Interviewer: The target is the putative N-acetyltransferase YafP from Planctomycetota, with this sequence: MTLLLRKALPDEAEALWLLFYNTIHNVNRRDYSAEQTAAWAPAEMDPAAWRRRIAGMDPYVCLDSAAANGSSGQSPAIVGYAGMTATENAGYIDHFYVHHQWQGQGVGKLLYQQLEADAVRLQLSELTSDVSITARPFFESRGFQVVTPQQVERAGVILANFRMKKRLPADR

The starting minibinder is: GVDFKGMTEEELRKFMEKLKQAVKEGKLKGGDPEFIKIVAKMKNFLVENPKLQHIVDKYKKEMIKPSSDVLYLFSFV

Predicted complex (target, then binder):
């Protein structure tokens, strides 16, 4: 297994949808009901809206160069993706997903290290995110703390998550 | 860019109404980089102003219709 990072390509949006969908329905299902995961990642999606969302986020993808992706069997598999939107003094981590078959193998750590490196380069003072019950232990292990537990509504369904923050060192 | 710092409840309601109207008129679309940044700034503002969350939630529900292209704008990880 050899993991590589690069920015997502425009034609990869559907692959990222499948990763997002399968992670929520196979991993987050540990902490969320079927109704909640269906509200979070519905079976039907608007491809144009999803493409715009991915393009606007401009995420990193993590590739496993030893694994096949798609029917060709020659392309590296996309095994995770993550994006951050910089504001004046904080980076908001918008999406952060690891393929359900690559859990616990360093993909999340690699993606997070890149986002923090970007935040340091941009001289941001903190990172923030709205983090699922499932992802909370990972973000805590990266030094995030819960600021506020939250109840959010999607399609009439209530899902719990956590607003989390990590202060970045000022003298970098 | 919008600056939420020090915004009163009344100012937030007025901003959210303008945002809702812009979405309704098609002037803002889900995925627009400026809209994504506005939402990120708003989320950071609400960390320090939790009493105002219910205002944003009200307008968010009105903007996120089943067929709306803003469906994933207010997502989380």
């Amino acid at each position: 297994m050899t993991l590589l990072l690069r920015k997502a390509l425009p034609d990869e949006a559907e692959a990222l949808w499948l990763l997002f969908y399968n992670t929520i329905h196979n991993v987050n299902r540990r902490d969320y009901s079927a109704e909640q995961t269906a509200a979070w990642a519905p079976a039907e999606m608007d491809p144009a809206a999803w493409r715009r969302r991915i393009a606007g986020m401009d995420p990193y993808v993590c590739l496993d160069s030893a694994a096949a992706n798609g029917s060709s069997g020659q392309s590296p598999a996309i095994v995770g993706y993550a994006g951050m939107t910089a504001t004046e003094n904080a980076g908001y981590i918008d999406h952060f997903y690891v393929h359900h078959q690559w859990q616990g193998q360093g993909v999340g750590k690699l993606l997070y290290q890149q986002l923090e490196a970007d935040a340091v380069r941009l001289q941001l003072s903190e990172l923030t995110s709205d983090v699922s019950i499932t992802a909370r232990p990972f973000f805590e292990s990266r030094g995030f703390q819960v600021v506020t537990p939250q109840q959010v509504e999607r399609a009439g369904v209530i899902l719990a998550n956590f607003r989390m923050k990590k202060r970045l060192p000022a003298d970098r | 860019g919008v600056d939420f710092k020090g915004m009163t409840e009344e100012e937030l309601r007025k901003f959210m109404e303008k945002l809702k109207q812009a979405v309704k008129e098609g002037k803002l679309k889900g995925g627009d980089p400026e809209f994504i940044k506005i939402v990120a700034k708003m989320k950071n503002f609400l960390v320090e102003n939790p009493k105002l969350q219910h205002i944003v939630d009200k307008y968010k529900k009105e903007m996120i219709k089943p067929s709306s292209d803003v469906l994933y704008l207010f997502s989380f990880v």

Designer: All the structures and binding outcomes we discuss are computed predictions, not measurements.

Interviewer: Does the F76→L mutant retain less affinity for the target than the starting design?

Designer: Yes, it is predicted to retain far less. In the binder's C-terminal loop, F76 rests against target W40, D130, S132, V152, L159 and N161, with a backbone hydrogen bond to target Y97. The mutant cannot be placed reliably, so its contacts are unknown. Leucine is hydrophobic too, but probably cannot fill the space of a broad aromatic ring. The starting design remains the running best.

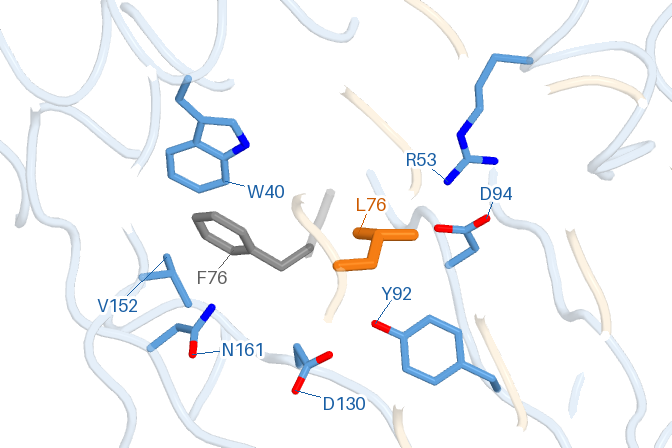
F76→L is laid onto the earlier design's pose, with the old side chain gray, the new one orange, and target residues including W40, D130, V152 and N161 blue. Each close-up shows one of several predicted models, with close polar atoms joined by dashes; the text counts only contacts that most of the models share.

Interviewer: Is binding worse or better with L71→Q + S75→D?

Designer: Better, by prediction. In the binder's fourth helix, L71 has a backbone hydrogen bond to target R154, whereas Q71 lies against that arginine. In the terminal loop, D75 keeps serine's hydrogen bond to target H95, also packs against it, and adds a salt bridge to R154. Binder Y72 loses contact with target W17. An acid beside arginine is a plausible source of the gain, but the substitutions come together, so neither can take the credit. Both enter the running best.

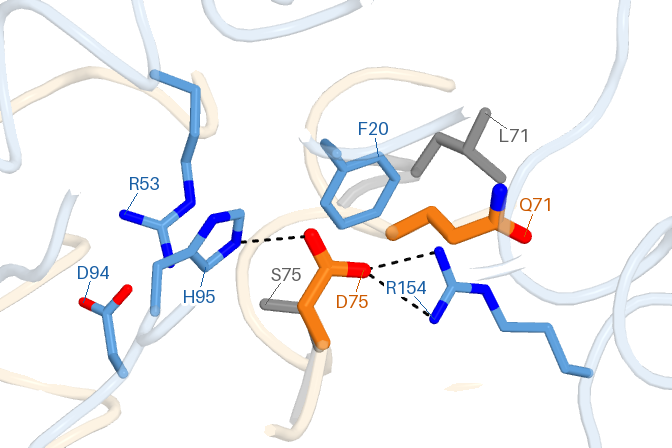
L71→Q + S75→D is shown with target F20, R53, D94, H95 and R154.

Interviewer: Does K29→M + A40→K bind less well than the running best?

Designer: Yes, far less well in the prediction. Binder K29, in a loop, only grazes target R52, while A40, in the second helix, sits against target T85 and Y92. No dependable bound structure emerges for the mutant. A long, charged lysine may not fit where alanine's methyl group does, though the change at 29 could also matter.

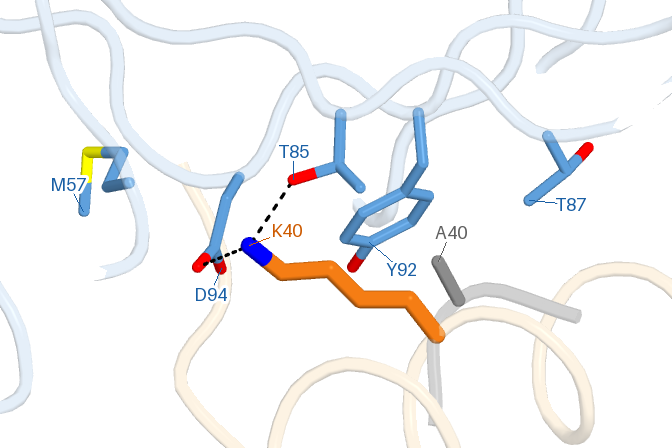
A40→K is shown with target M57, T85, T87, Y92 and D94.

Interviewer: Would N44→D + L73→F outcompete the running best?

Designer: No, it is expected to lose by a wide margin. N44, in the binder's second helix, hydrogen-bonds to target T87 and T128, and L73, in the fourth, just brushes target R53. How the mutant would sit is uncertain. Aspartate adds a charge and removes the amide's hydrogen-bond donor, while phenylalanine adds bulk. Either could be responsible, and neither is kept.

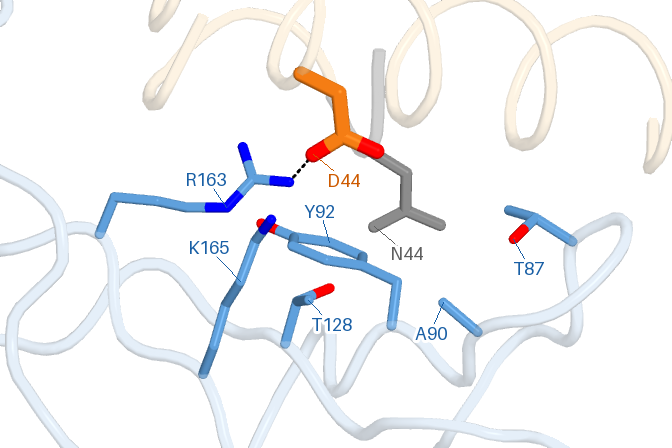
N44→D is shown with target residues including T87, Y92 and T128.

Interviewer: Does N44→F, on its own, retain less affinity than the running best?

Designer: Yes, its modelled affinity is lower. The ring lies across target T87, A90, G91, Y92 and T128, but the hydrogen bonds to the threonines disappear. Binder A40 also loses contact with target Y92, and binder E48 comes near the similarly charged target E126. Broader packing apparently does not make up for a polar match, so N44 stays.

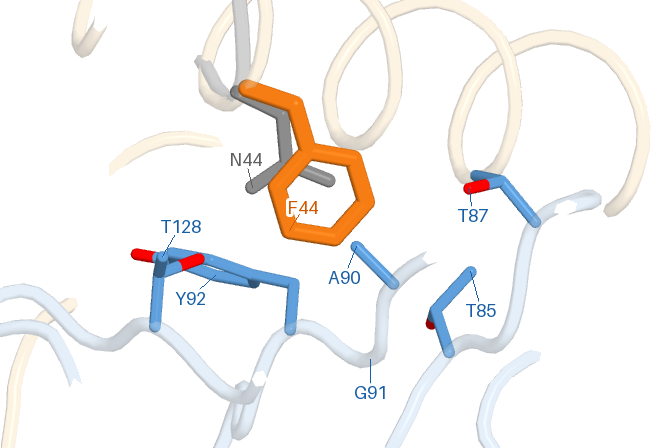
N44→F is shown with target T85, T87, A90, G91, Y92 and T128.

Interviewer: Is binding worse or better with K51→E + D75→S?

Designer: It is predicted to be worse. Position 51, in the binder's third helix, has no lasting contact with the target as either residue. Serine at 75 keeps the hydrogen bond to target H95 but gives up the packing there and the salt bridge to target R154. Binder Q71 also leaves R154, while binder E48 nears target E126 and binder Y72 regains target W17. Losing the salt bridge may hurt, but this pair cannot separate that from the charge reversal at 51.

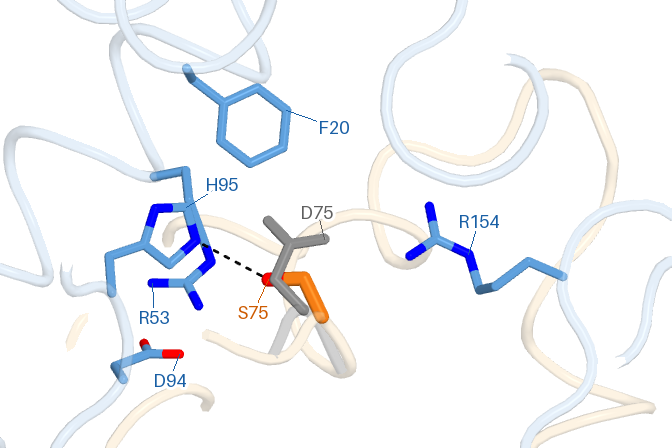
D75→S is shown with target F20, R53, D94, H95 and R154.

Interviewer: Does I36→L bind less well than the running best?

Designer: Yes, less well, as modelled. In the binder's second helix, I36 touches target G56 and T85. Leucine keeps G56 but trades T85 for target R53. The salt bridge from binder K41 to target E88 goes, as does the contact from binder Q71 to target R154. Since leucine and isoleucine differ only in branching, shape seems to matter here. I36 stays.

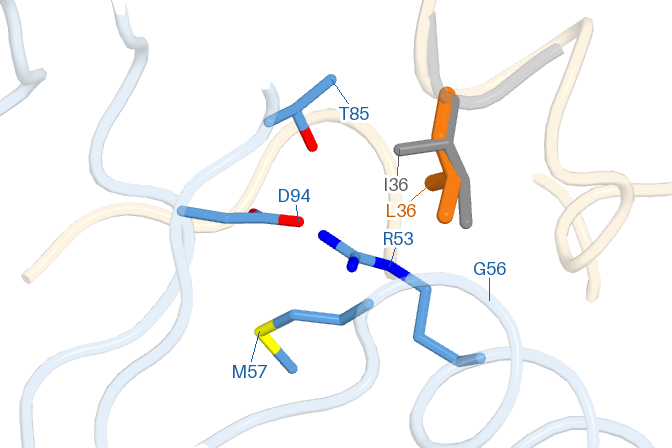
I36→L is shown with target R53, G56, M57, T85 and D94.

Interviewer: Would G30→R outcompete the running best?

Designer: No, the prediction has it losing heavily. This binder loop glycine makes only glancing contact with target R53, and the mutant has no trustworthy placement. Arginine may be too bulky, may be repelled by R53, or may disturb a backbone turn that needs glycine. The contacts do not settle which.

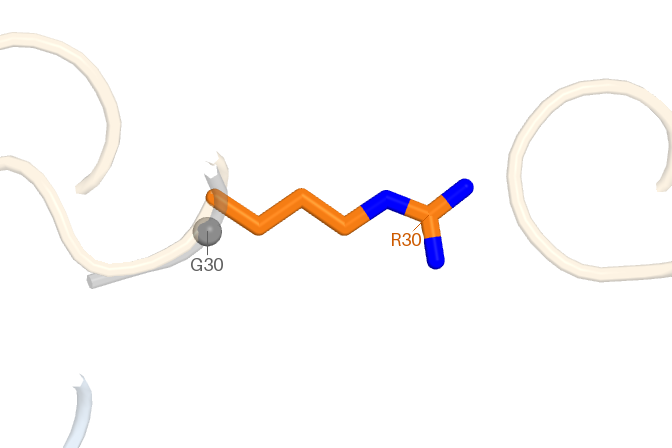
G30→R is laid onto the earlier design's pose, with no target residue close enough to be drawn.

Interviewer: Does Q71→Y retain less affinity than the running best?

Designer: No, its predicted affinity is about the same. Glutamine leans on target R154. Tyrosine does too, adding a backbone hydrogen bond to it, packing against target P42 and a hydrogen bond to the backbone of target A39. Elsewhere, binder K43 gains a backbone hydrogen bond to target R163 and binder Y72 touches target W17, but binder D69 and Y72 both lose target A49. The gains and losses may cancel, and the running best keeps Q71.

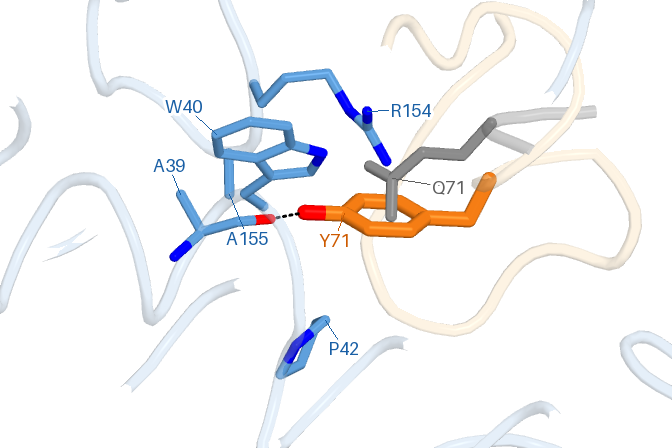
Q71→Y is shown with target A39, W40, P42, R154 and A155.

Interviewer: Is binding worse or better with K41→H + Q71→D?

Designer: Worse, according to the prediction. In the binder's second helix, H41 still touches target T87 but lacks lysine's salt bridge to target E88. D71 replaces glutamine's packing against target R154 with a salt bridge, and binder Y72 picks up target W17. The new bridge may add little because binder D75 already pairs with R154, but neither substitution can be blamed alone. Both are dropped.

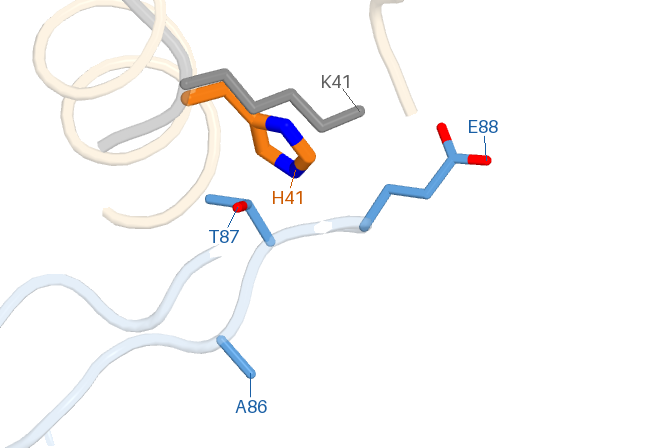
K41→H is shown with target A86, T87 and E88.

Interviewer: Does M42→I bind less well than the running best?

Designer: No, it is predicted to bind better. Neither residue at this position in the binder's second helix makes sustained contact with the target. Elsewhere, binder I36 loses target T85 and binder E48 approaches target E126, so the contacts do not explain the gain. Isoleucine might improve the binder's internal packing. I42 joins Q71 and D75 in the running best.

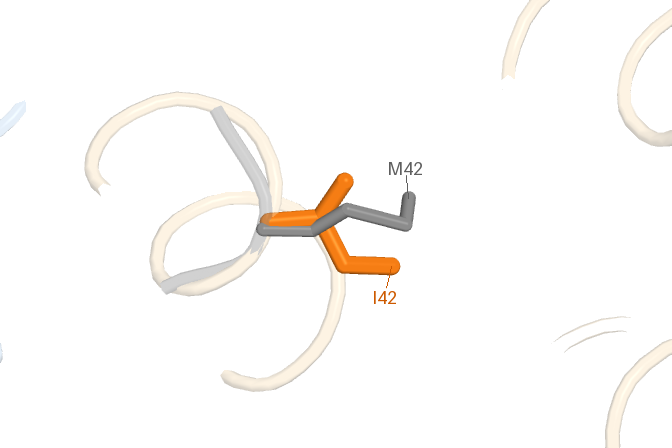
M42→I is shown, with no target residue near enough to be drawn.

Interviewer: With I42 in place, would N44→F outcompete the running best?

Designer: No, it is again expected to lose. Phenylalanine once more exchanges the hydrogen bonds to target T87 and T128 for packing over that patch. Binder I36 gains target T85, binder L73 gains target R53, and binder S68 hydrogen-bonds to target D46, while binder A40 and V47 lose target Y92 and T128 respectively. A loss in both backgrounds strengthens the inference that this site prefers asparagine's small, polar amide.

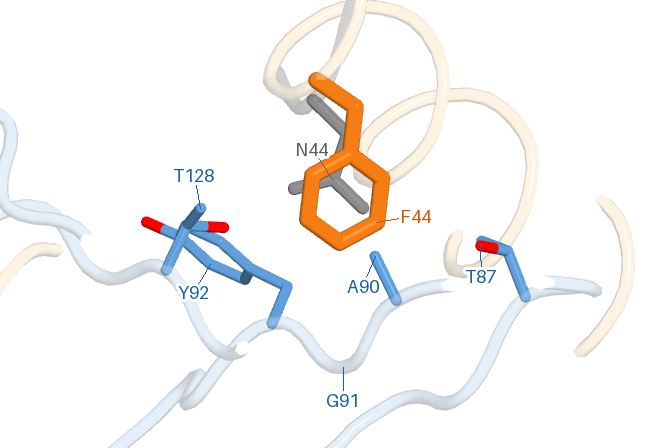
N44→F is shown with target T87, A90, G91, Y92 and T128.

Interviewer: Does K51→E alone retain less affinity than the running best?

Designer: Yes, its computed affinity is lower. Neither residue engages the target consistently, and the only contact change is a new salt bridge from binder K43 to target D130, which does not explain a loss. The charge reversal may act at longer range or within the binder. It also means that the earlier K51→E + D75→S result cannot be pinned on serine alone. K51 stays.

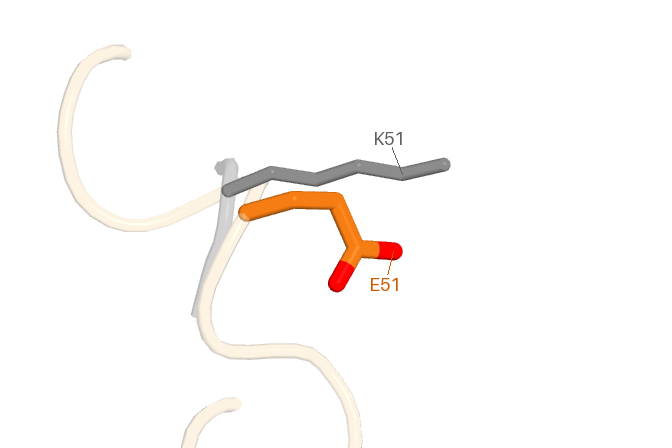
K51→E is shown, with no target residue close enough to appear.

Interviewer: Is binding worse or better with Q53→G?

Designer: Far worse, as predicted. Q53, in the binder's third helix, hydrogen-bonds to target R163, whereas glycine keeps no regular contact with the target. Glycine also tends to destabilize helices, so the cost could come from both the missing bond and a looser helix.

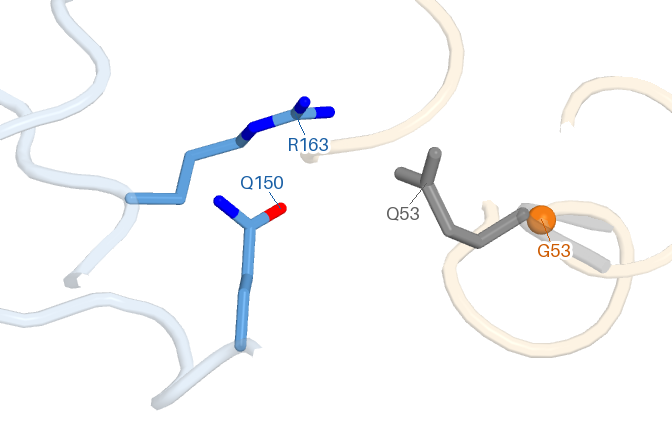
Q53→G is shown with target Q150 and R163.

Interviewer: Does G31→R bind less well than the running best?

Designer: Yes, its modelled binding is much poorer. G31, in the binder's loop, lightly skims target R52, R53 and G56, and the mutant finds no convincing bound arrangement. As at position 30, a large positive side chain near target arginines may cause crowding or repulsion, or the loop may need glycine's flexibility. Both glycines stay.

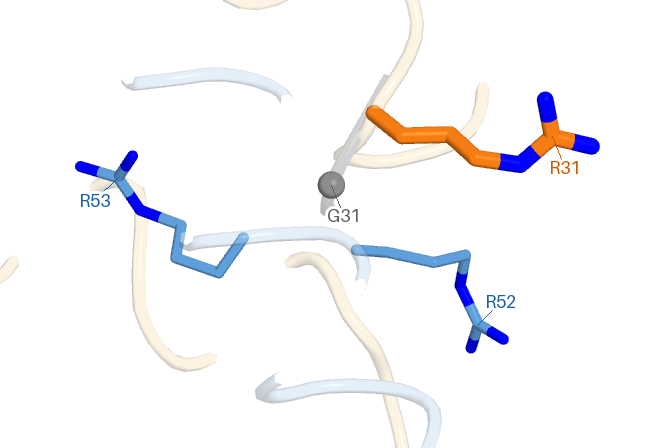
G31→R is shown with target R52 and R53.

Interviewer: Would P66→E outcompete the running best?

Designer: Yes, on the prediction it plausibly would. Position 66, in the binder's third helix, has no persistent target contact before or after. Binder I36 regains target T85, and binder E48 is no longer close to the like charge of target E126. Replacing proline may relax the helix and let the binder settle differently, though that is an inference. E66 is carried forward.

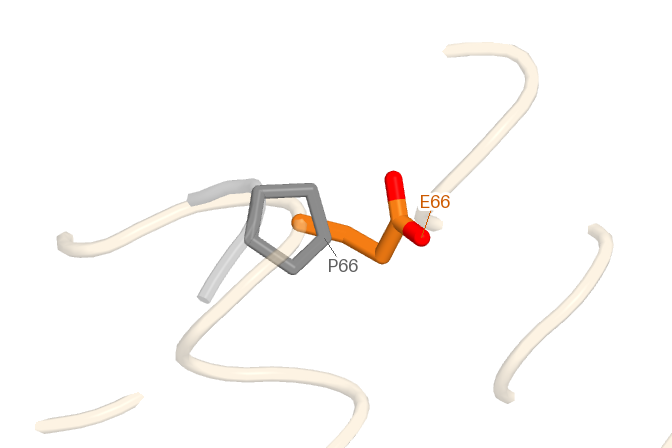
P66→E is shown, with no target residue within drawing distance.

Interviewer: Which design comes out best overall?

Designer: The one carrying M42→I + P66→E + L71→Q + S75→D. It is predicted to bind far better than the start, and its interface is modelled with confidence. Its sequence is: GVDFKGMTEEELRKFMEKLKQAVKEGKLKGGDPEFIKIVAKIKNFLVENPKLQHIVDKYKKEMIKESSDVQYLFDFV

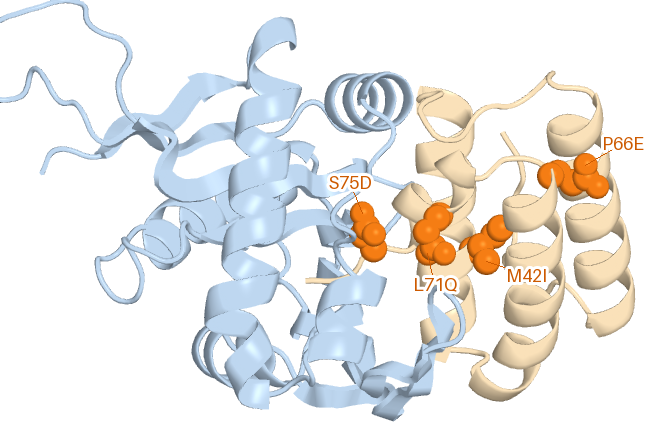
The whole final complex is shown with the target pale blue, the binder pale orange, and the side chains that differ from the start as orange spheres.

Interviewer: What does this target want from a binder?

Designer: The predictions favor a closely fitted C-terminal tail. Binder F76 supplies an aromatic ring against target W40, L159 and N161. Binder V77, which no mutant tests, sets a hydrophobic side chain against target F96, V131 and F139, while its backbone bonds to target D130 and S132. The favored combination at target R154 is an acid at binder 75, which also reaches target H95, and glutamine at binder 71, where tyrosine does about as well. Nearby, and also untested, binder D69 pairs with target R52 and binder Y72 rests on target W50 and R53.

Along the binder's helices, they favor isoleucine at 36 against target G56 and T85, probably a small residue at 40, asparagine at 44 for target T87 and T128, and glutamine at 53 for target R163. Binder E48 and K61 add salt bridges to target K165 and E153. Away from direct contact, binder I42, K51 and E66 are preferred.

They argue against leucine at binder 36 or 76, phenylalanine at 44, glutamate at 51, glycine at 53, and arginine in place of the loop glycines at 30 and 31. Extra contacts alone do not assure better predicted binding, especially when they displace well-matched hydrogen bonds.